# Single edits in an antibody Fv against a Halobacteriales transcriptional regulator

The target is a transcriptional regulator from Halobacteriales, MIDGVEEEVDMLDRHLEVLQMVVNNEPIGIVKMSNELGYDHHEIRYSLRILEEENLIEPTQQGAITTDETEAFIENWDEQIDDVRTRLTAMKIGE

The starting antibody Fv, with heavy chain HC and light chain LC each numbered sequentially, is VH: EVQLQQSGAELVRAGSSVKMSCKASGYTFTKFSMNWVKQRPGQGLEWIGYIFPSIGKIKYNEKFKGKTTLTVDKSSSTAYMQLRSLTSEDSAVYFCARISDNDDSSGLAYWGQGTTLTVSS VL: DISMTQGTSSLSARLGDRVTISCRASQDIDNYLNWYQQKPDGTVSLLIYYANRLQSGVPSRFSGSGSGTDYSLTISTLEQEDIATYFCQQDDISPYTFGGGTKLEIK

Co-folded model of the target and the binder:
Amino acid sequence: MIDGVEEEVDMLDRHLEVLQMVVNNEPIGIVKMSNELGYDHHEIRYSLRILEEENLIEPTQQGAITTDETEAFIENWDEQIDDVRTRLTAMKIGE
Amino acid sequence: EVQLQQSGAELVRAGSSVKMSCKASGYTFTKFSMNWVKQRPGQGLEWIGYIFPSIGKIKYNEKFKGKTTLTVDKSSSTAYMQLRSLTSEDSAVYFCARISDNDDSSGLAYWGQGTTLTVSS
Amino acid sequence: DISMTQGTSSLSARLGDRVTISCRASQDIDNYLNWYQQKPDGTVSLLIYYANRLQSGVPSRFSGSGSGTDYSLTISTLEQEDIATYFCQQDDISPYTFGGGTKLEIK
């Protein structure tokens, strides 16, 4: 149960690492991100697909670049993660 | 010029541990991962894992997790691999190798000369 | 783990022959396929990366081809210095597995 949640958190962390790489280095390709971050090529490829579906990056011939929506996402991220933290804290059941 | 100089041959008893080194020169050591590869006599190559010297991030082939420990010394630009609980299956040549300079390649472009490990009973 | 199968473990050819060495992955590796040469003295060199891109300093007689699960290394005109063992390797999904090798001899 908790292991599944931890796996999703790990994957989210990777997506954010990939997003930050694109923000800082756009345009940037899968291989360079893989070499810099230490994730497999297929893992980077998957993260980019997810980020593209969220309209946070788009592909070009020279690599991934950010979109008009990326800055707003980043500016709101801390609030979104704080909300999730509060919900998780409310799930404690031990005494 | 990129060079990877590995430590000398080792003859060790089964059950013991060994630590071998790979000294890098000719590039910024912390910029590239260091990979390790095993080759048993007359056999193919096996990828053991890599370490990023900058942050110490490690990825292991699961087969070698528990058998191996990868470390670096950034001040001497040296990568280390320790093997524990040695058996005859660990007798092999071990290579360190670095990825290509090309941004579009993860291929291992630079190889050390190899360290021969012989495990005796 | 992705298994990498090379079609033959050894191959004999004459100087000047066109030589092709095959490699099959157990699943699609999206062209993340490298070829290595190991000389008889144990020296290992990268020849080809990303299925078909020639590593800097490698003679143009070497080329790579394939996609999906099926890949090949070709030497257009075999030379004496090409006596070696050739390994494919996928680097898409860890562990980054190698093929069993194809030893090339001149007849």

Every structure and every outcome below is computed from predicted complexes and judged at the binding interface; none is measured.

## HC CDR3 and the light-chain loops facing Asp40 and Arg45

Swap in HC D104G and the binder ends up, by prediction, a stronger binder than the starting design. HC Asp104 sits in CDR3, where its side chain makes only slight contact with target Val31, and the glycine that replaces it does no more. The visible gain lies elsewhere: the side chain of HC Lys57, already hydrogen-bonded to the backbone of target Leu37, now also bonds to the backbone of target Gly38. Removing a charged group from beside a nonpolar valine probably helps, although the contacts do not show how the edit reaches Lys57. This mutant becomes the reference.

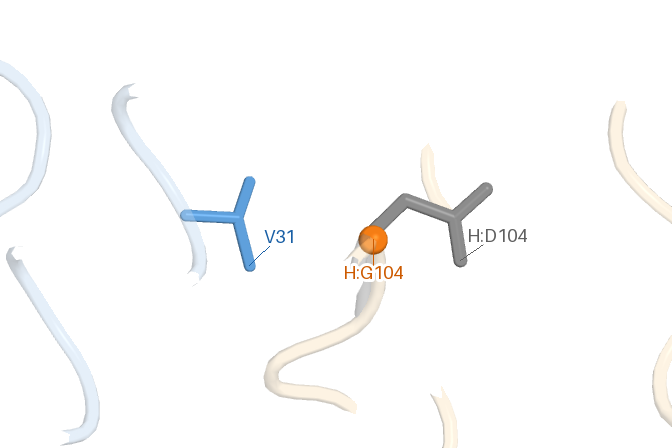
HC D104G beside target Val31, with the old side chain in gray, the new one in orange and the target's residues in blue. These views use one predicted model apiece and draw its polar contacts as dashes; a bond that most other predictions lack is treated as absent in the text.

Once the LC S94D variant is adopted, the binder is predicted to bind the target far more loosely. In the reference, LC Ser94 in CDR3 holds target Asp40 in two ways, through a hydrogen bond from its own backbone and another from its side-chain hydroxyl. With aspartate there, the model no longer places the residue reliably, and neither bond can be counted on. Aspartate is larger than serine and also brings a negative charge towards an acidic target residue, so either property could be at fault. The reference stays as it was.

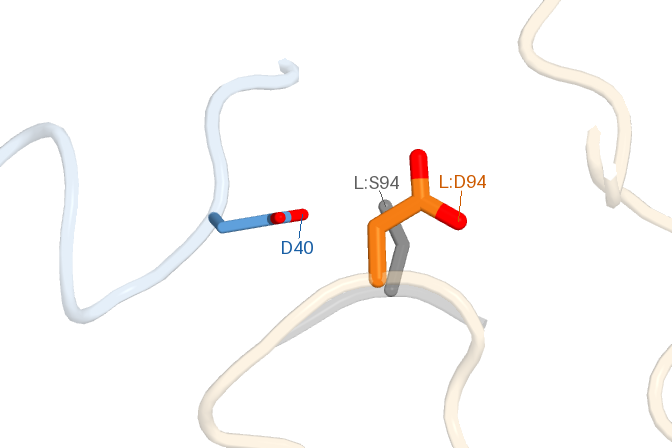
LC S94D, laid onto the earlier design's pose, with target Asp40.

With LC S94N, the association of this binder with the target seems, in the model, to deteriorate badly. The starting point is the same pair of hydrogen bonds from LC Ser94 to target Asp40, and again the new residue has no dependable position. Asparagine is polar and uncharged, so repulsion between like charges cannot explain this loss. Its extra size relative to serine is the likelier problem, which hints that the space beside Asp40 is tight. The reference is kept.

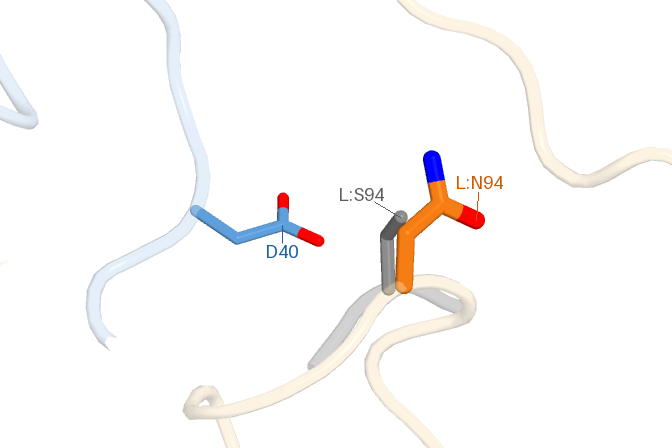
LC S94N with target Asp40.

LC D30N, when placed in the reference, is predicted to shift binding to the target unfavorably. LC Asp30, in CDR1, lies against target Arg45 and forms a salt bridge with it. Asparagine is nearly the same size and still lies against the arginine, but it has no charge with which to pair. The hydrogen bond from HC Lys57 to the backbone of target Gly38 disappears as well. The mutant probably suffers because it gives up the charge pairing and puts no new contact in its place. It is not carried forward.

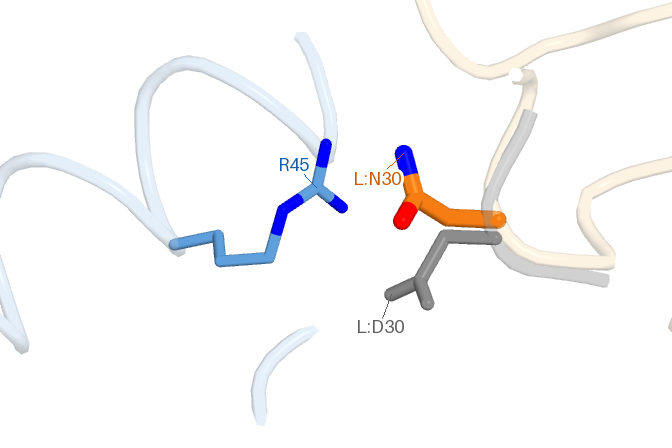
LC D30N with target Arg45.

## Around target Asn35 and back to Asp40

Swap in HC F52T and the binder ends up binding much like the reference, according to the prediction. HC Phe52, in CDR2, rests its ring on target Asn35, Glu36 and Gly38, whereas the smaller threonine only grazes them. Other contacts are exchanged around it. The backbones of HC Lys31 and HC Ser33 each gain a hydrogen bond to target Asn35, while HC Ser105 loses its own backbone bond to that residue. HC Asp103 also loses its salt bridge and its close contact with target Lys32. These gains and losses may roughly cancel. With no predicted advantage, the edit is not adopted.

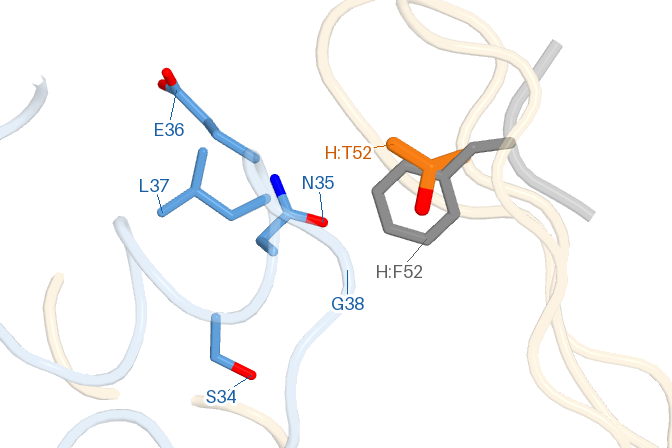
HC F52T with target Ser34, Asn35, Glu36, Leu37 and Gly38.

Once the LC S94T variant is adopted, the binder is expected to bind the target far more loosely. Threonine is the closest relative of serine tried here, since it keeps the hydroxyl and adds a single methyl group. Even so, the model cannot settle it into a reliable position, and the two hydrogen bonds that LC Ser94 makes to target Asp40 are no longer assured. Because the hydroxyl is retained, the added bulk is the most plausible cause, in line with the asparagine result. The reference remains in place.

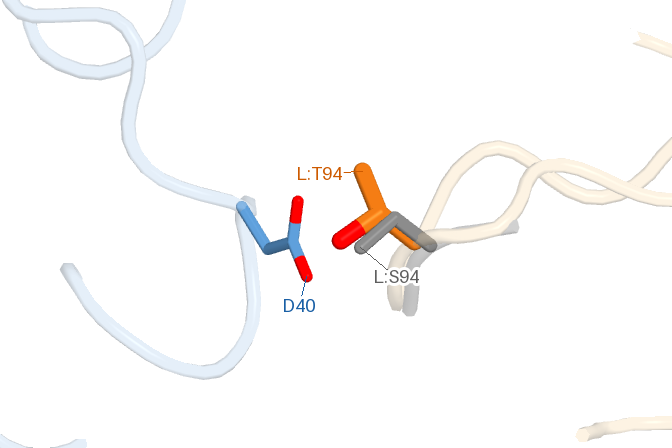
LC S94T, laid onto the earlier design's pose, with target Asp40.

With HC I99G, the association of this binder with the target seems, by prediction, to deteriorate sharply. HC Ile99 is a CDR3 residue whose nonpolar side chain presses against target Asn35. Glycine has no side chain to make that contact, and its placement in the modelled complex is uncertain. Glycine also gives a backbone more freedom, so the loop itself may be less well held, but the missing contact is the simplest explanation. Glycine was favorable at HC position 104, where little contact was at stake; here there is a real one to lose. The reference keeps its isoleucine.

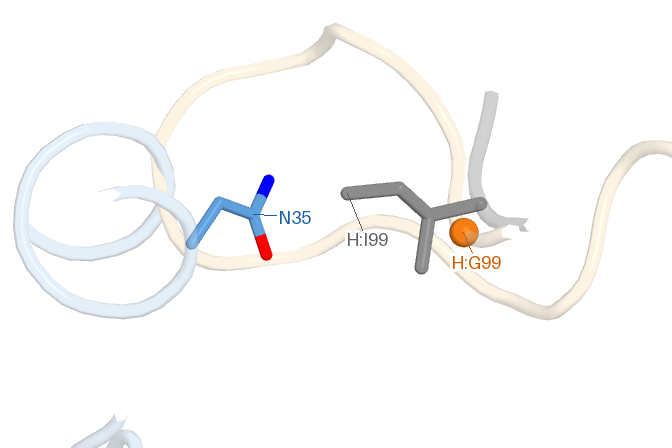
HC I99G, laid onto the earlier design's pose, with target Asn35.

LC Y96H, when placed in the reference, is predicted to shift binding to the target unfavorably. LC Tyr96, in CDR3, both hydrogen-bonds to target Asp40 and lays its ring against it. Histidine keeps the hydrogen bond but not the close packing, probably because its ring is smaller. The heavy chain adjusts too: HC Tyr50 moves its hydrogen bond from the backbone of target Gly38 to Asp40, HC Phe52 loses its contact with target Glu36, and HC Lys57 loses its bond to the backbone of target Leu37. The edit is left out.

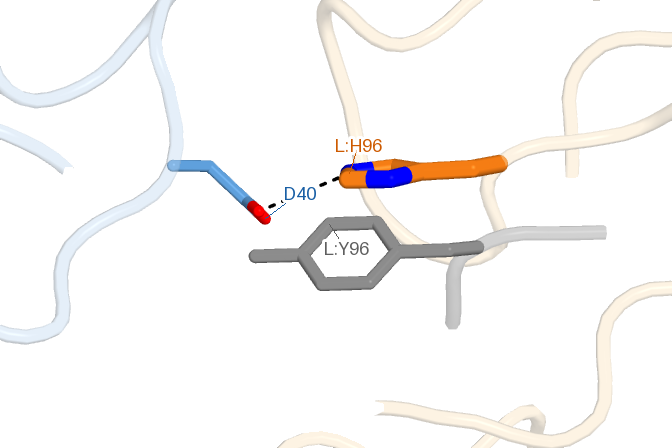
LC Y96H with target Asp40.

## HC CDR2 over Leu37 and Gly38, and LC CDR1 at Arg45

Swap in HC K57F and the binder ends up, in the model, a much weaker binder. HC Lys57, in CDR2, uses its side chain to hydrogen-bond to the backbone of target Leu37 and Gly38, and it also packs against Gly38. Phenylalanine is left with a faint contact to Gly38 alone. Its side chain is entirely nonpolar and cannot form hydrogen bonds, so the exposed backbone it faces probably loses its partner. Lysine stays in the reference.

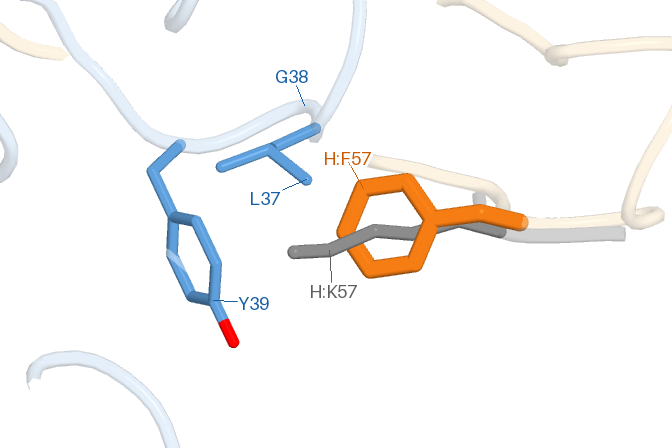
HC K57F with target Leu37, Gly38 and Tyr39.

Once the HC K57S variant is adopted, the binder is predicted to bind the target much more loosely. The same lysine contacts with the backbone of target Leu37 and Gly38 are at stake, and the serine has no trustworthy position in the complex. Unlike phenylalanine, serine can form hydrogen bonds, but its side chain is far shorter than lysine's and probably cannot reach. The two mutants together suggest that this position needs both length and a polar end. The reference is unchanged.

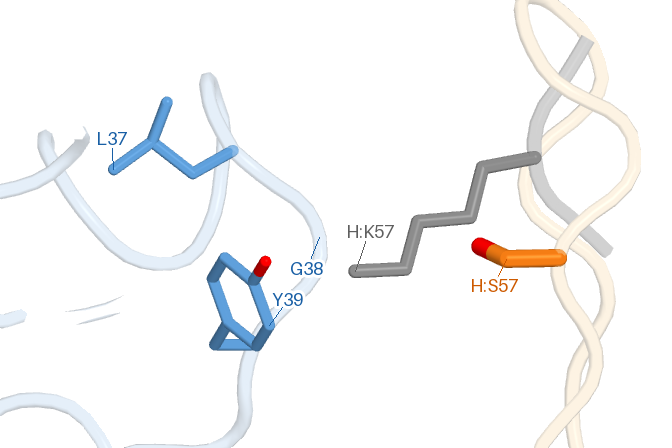
HC K57S with target Leu37, Gly38 and Tyr39.

With LC D30F, the association of this binder with the target seems, by prediction, to improve. The edit removes the salt bridge between LC Asp30 and target Arg45, just as D30N does, but phenylalanine packs its ring against the arginine. A broad aromatic face is often a good partner for arginine's flat, positively charged end, and that probably makes up for the lost charge pairing. Asparagine offers neither the charge nor the ring, which fits its poorer result. This mutant is carried forward as the new reference, now holding HC D104G and LC D30F.

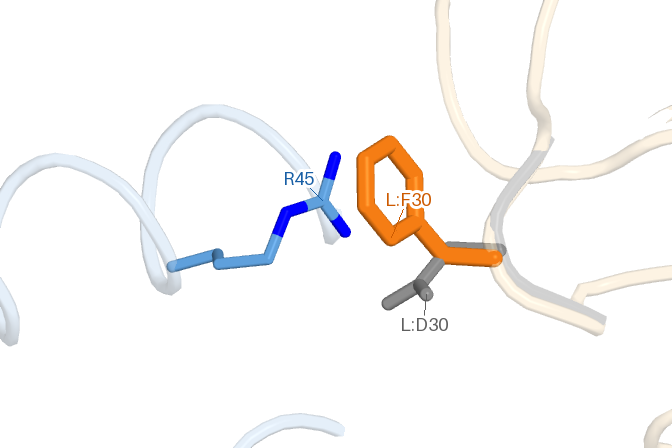
LC D30F with target Arg45.

HC F52L, when placed in the reference, is predicted to shift binding to the target favorably. The ring of HC Phe52 packs on target Asn35, Glu36 and Gly38; leucine touches these residues and Leu37 only lightly. In exchange, the neighboring HC Ile55 now packs on target Leu37. A new contact between two nonpolar side chains is a likely source of the gain, and it does not appear with threonine at position 52. The edit is adopted, so the reference now carries HC D104G, LC D30F and HC F52L.

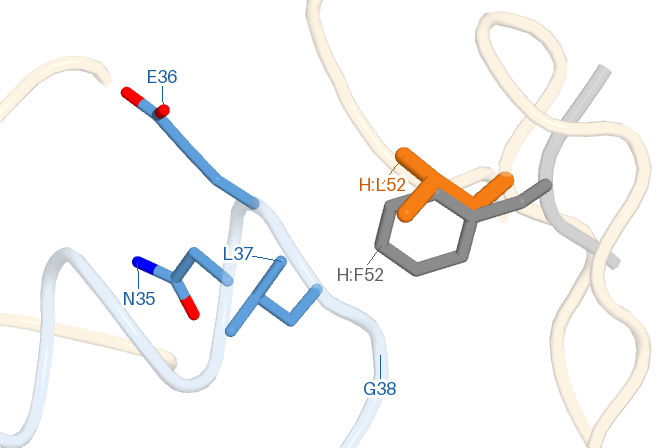
HC F52L with target Asn35, Glu36, Leu37 and Gly38.

## LC CDR3 at Asp40 and His41, and HC Lys57 again

Swap in LC S94K and the binder ends up, by prediction, a far weaker binder. On charge alone, a positive lysine near the negative target Asp40 might look attractive. Instead, the residue cannot be placed with confidence, and the paired hydrogen bonds of LC Ser94 are again in doubt. Lysine is much longer than serine, so size once more offers the most consistent explanation. Serine is retained.

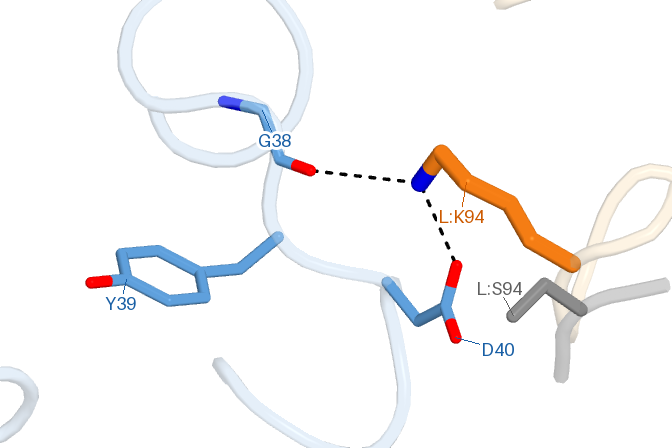
LC S94K with target Gly38, Tyr39 and Asp40.

Once the LC D91T variant is adopted, the binder is expected to bind the target more loosely. LC Asp91, in CDR3, makes a backbone hydrogen bond to target His41 and also packs against it. Threonine keeps the backbone bond, which does not depend on the side chain, but loses the packing. Across the interface, HC Ile55 loses its contact with target Leu37, and HC Ser106 loses its hydrogen bonds to target Asn35 and His41. The weaker side-chain contact with His41 probably contributes, though the contacts do not explain why the heavy chain changes too. The reference stands.

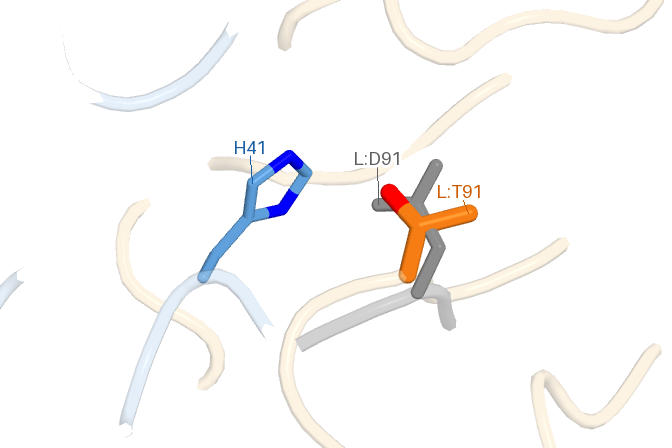
LC D91T with target His41.

With HC K57W, the association of this binder with the target seems, in the model, to deteriorate greatly. Tryptophan is large and, unlike phenylalanine, can form a hydrogen bond through its ring. Even so, it finds no reliable position, and lysine's bonds to the backbone of target Leu37 and Gly38 are not recovered. A bulky, rigid ring is probably a poor substitute for a slim, flexible chain with a charged tip. Lysine is kept.

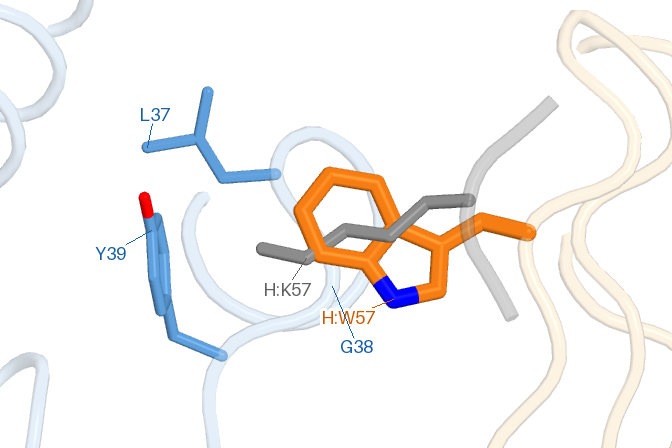
HC K57W with target Leu37, Gly38 and Tyr39.

## The assembled interface

The best design overall combines HC D104G, LC D30F and HC F52L, and is predicted to bind far better than the starting Fv: VH: EVQLQQSGAELVRAGSSVKMSCKASGYTFTKFSMNWVKQRPGQGLEWIGYILPSIGKIKYNEKFKGKTTLTVDKSSSTAYMQLRSLTSEDSAVYFCARISDNDGSSGLAYWGQGTTLTVSS VL: DISMTQGTSSLSARLGDRVTISCRASQDIFNYLNWYQQKPDGTVSLLIYYANRLQSGVPSRFSGSGSGTDYSLTISTLEQEDIATYFCQQDDISPYTFGGGTKLEIK

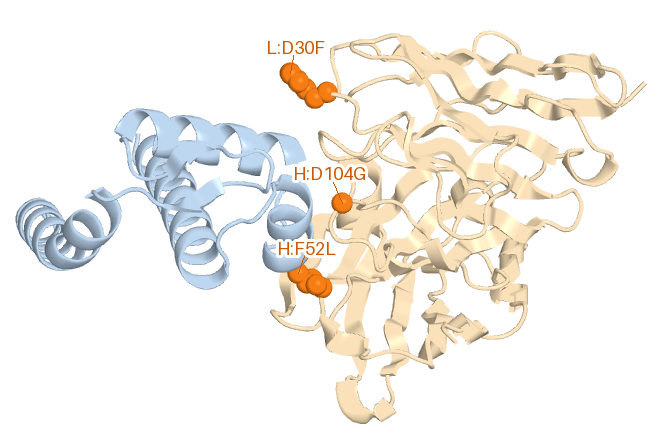
The whole final complex, with the target in pale blue, the binder in pale orange and the side chains that differ from the start as orange spheres.

## What this target wants from a binder

The predictions favor a binder that spans target residues Ile30 to Arg45: one helix, the short loop at Gly38 to Asp40, and the start of the next helix. The firmest lessons come from two binder positions. HC 57 favors lysine, long and polar-tipped, to reach the backbone of Leu37 and Gly38; phenylalanine, serine and tryptophan are all predicted to be far worse. LC 94 favors serine, small enough to fit beside Asp40 while bonding to it. Aspartate, asparagine, threonine and lysine all fail there by a wide margin, whatever their charge, so added bulk is the thing to avoid.

Other positions rest on fewer comparisons. HC 99 favors a nonpolar side chain against Asn35, and glycine there is best avoided. LC 96 favors tyrosine, which both bonds to and covers Asp40, over histidine. LC 91 favors aspartate over threonine beside His41, although changes elsewhere blur the cause. At LC 30, facing Arg45, an aromatic ring is predicted to beat an acid, and an acid to beat a neutral amide. HC 52 tolerates change: threonine matches phenylalanine, and leucine improves on it in a later reference, perhaps by letting Ile55 meet Leu37. At HC 104, next to Val31, glycine is favored over aspartate.

The final model also keeps charge pairs that no edit tests directly: HC Asp103 with target Lys32, HC Lys59 with Asp40 and Glu43, and LC Asp92 with Arg45. Opposite charges suit these places, so keeping them is a sensible default, though how much each contributes remains unknown.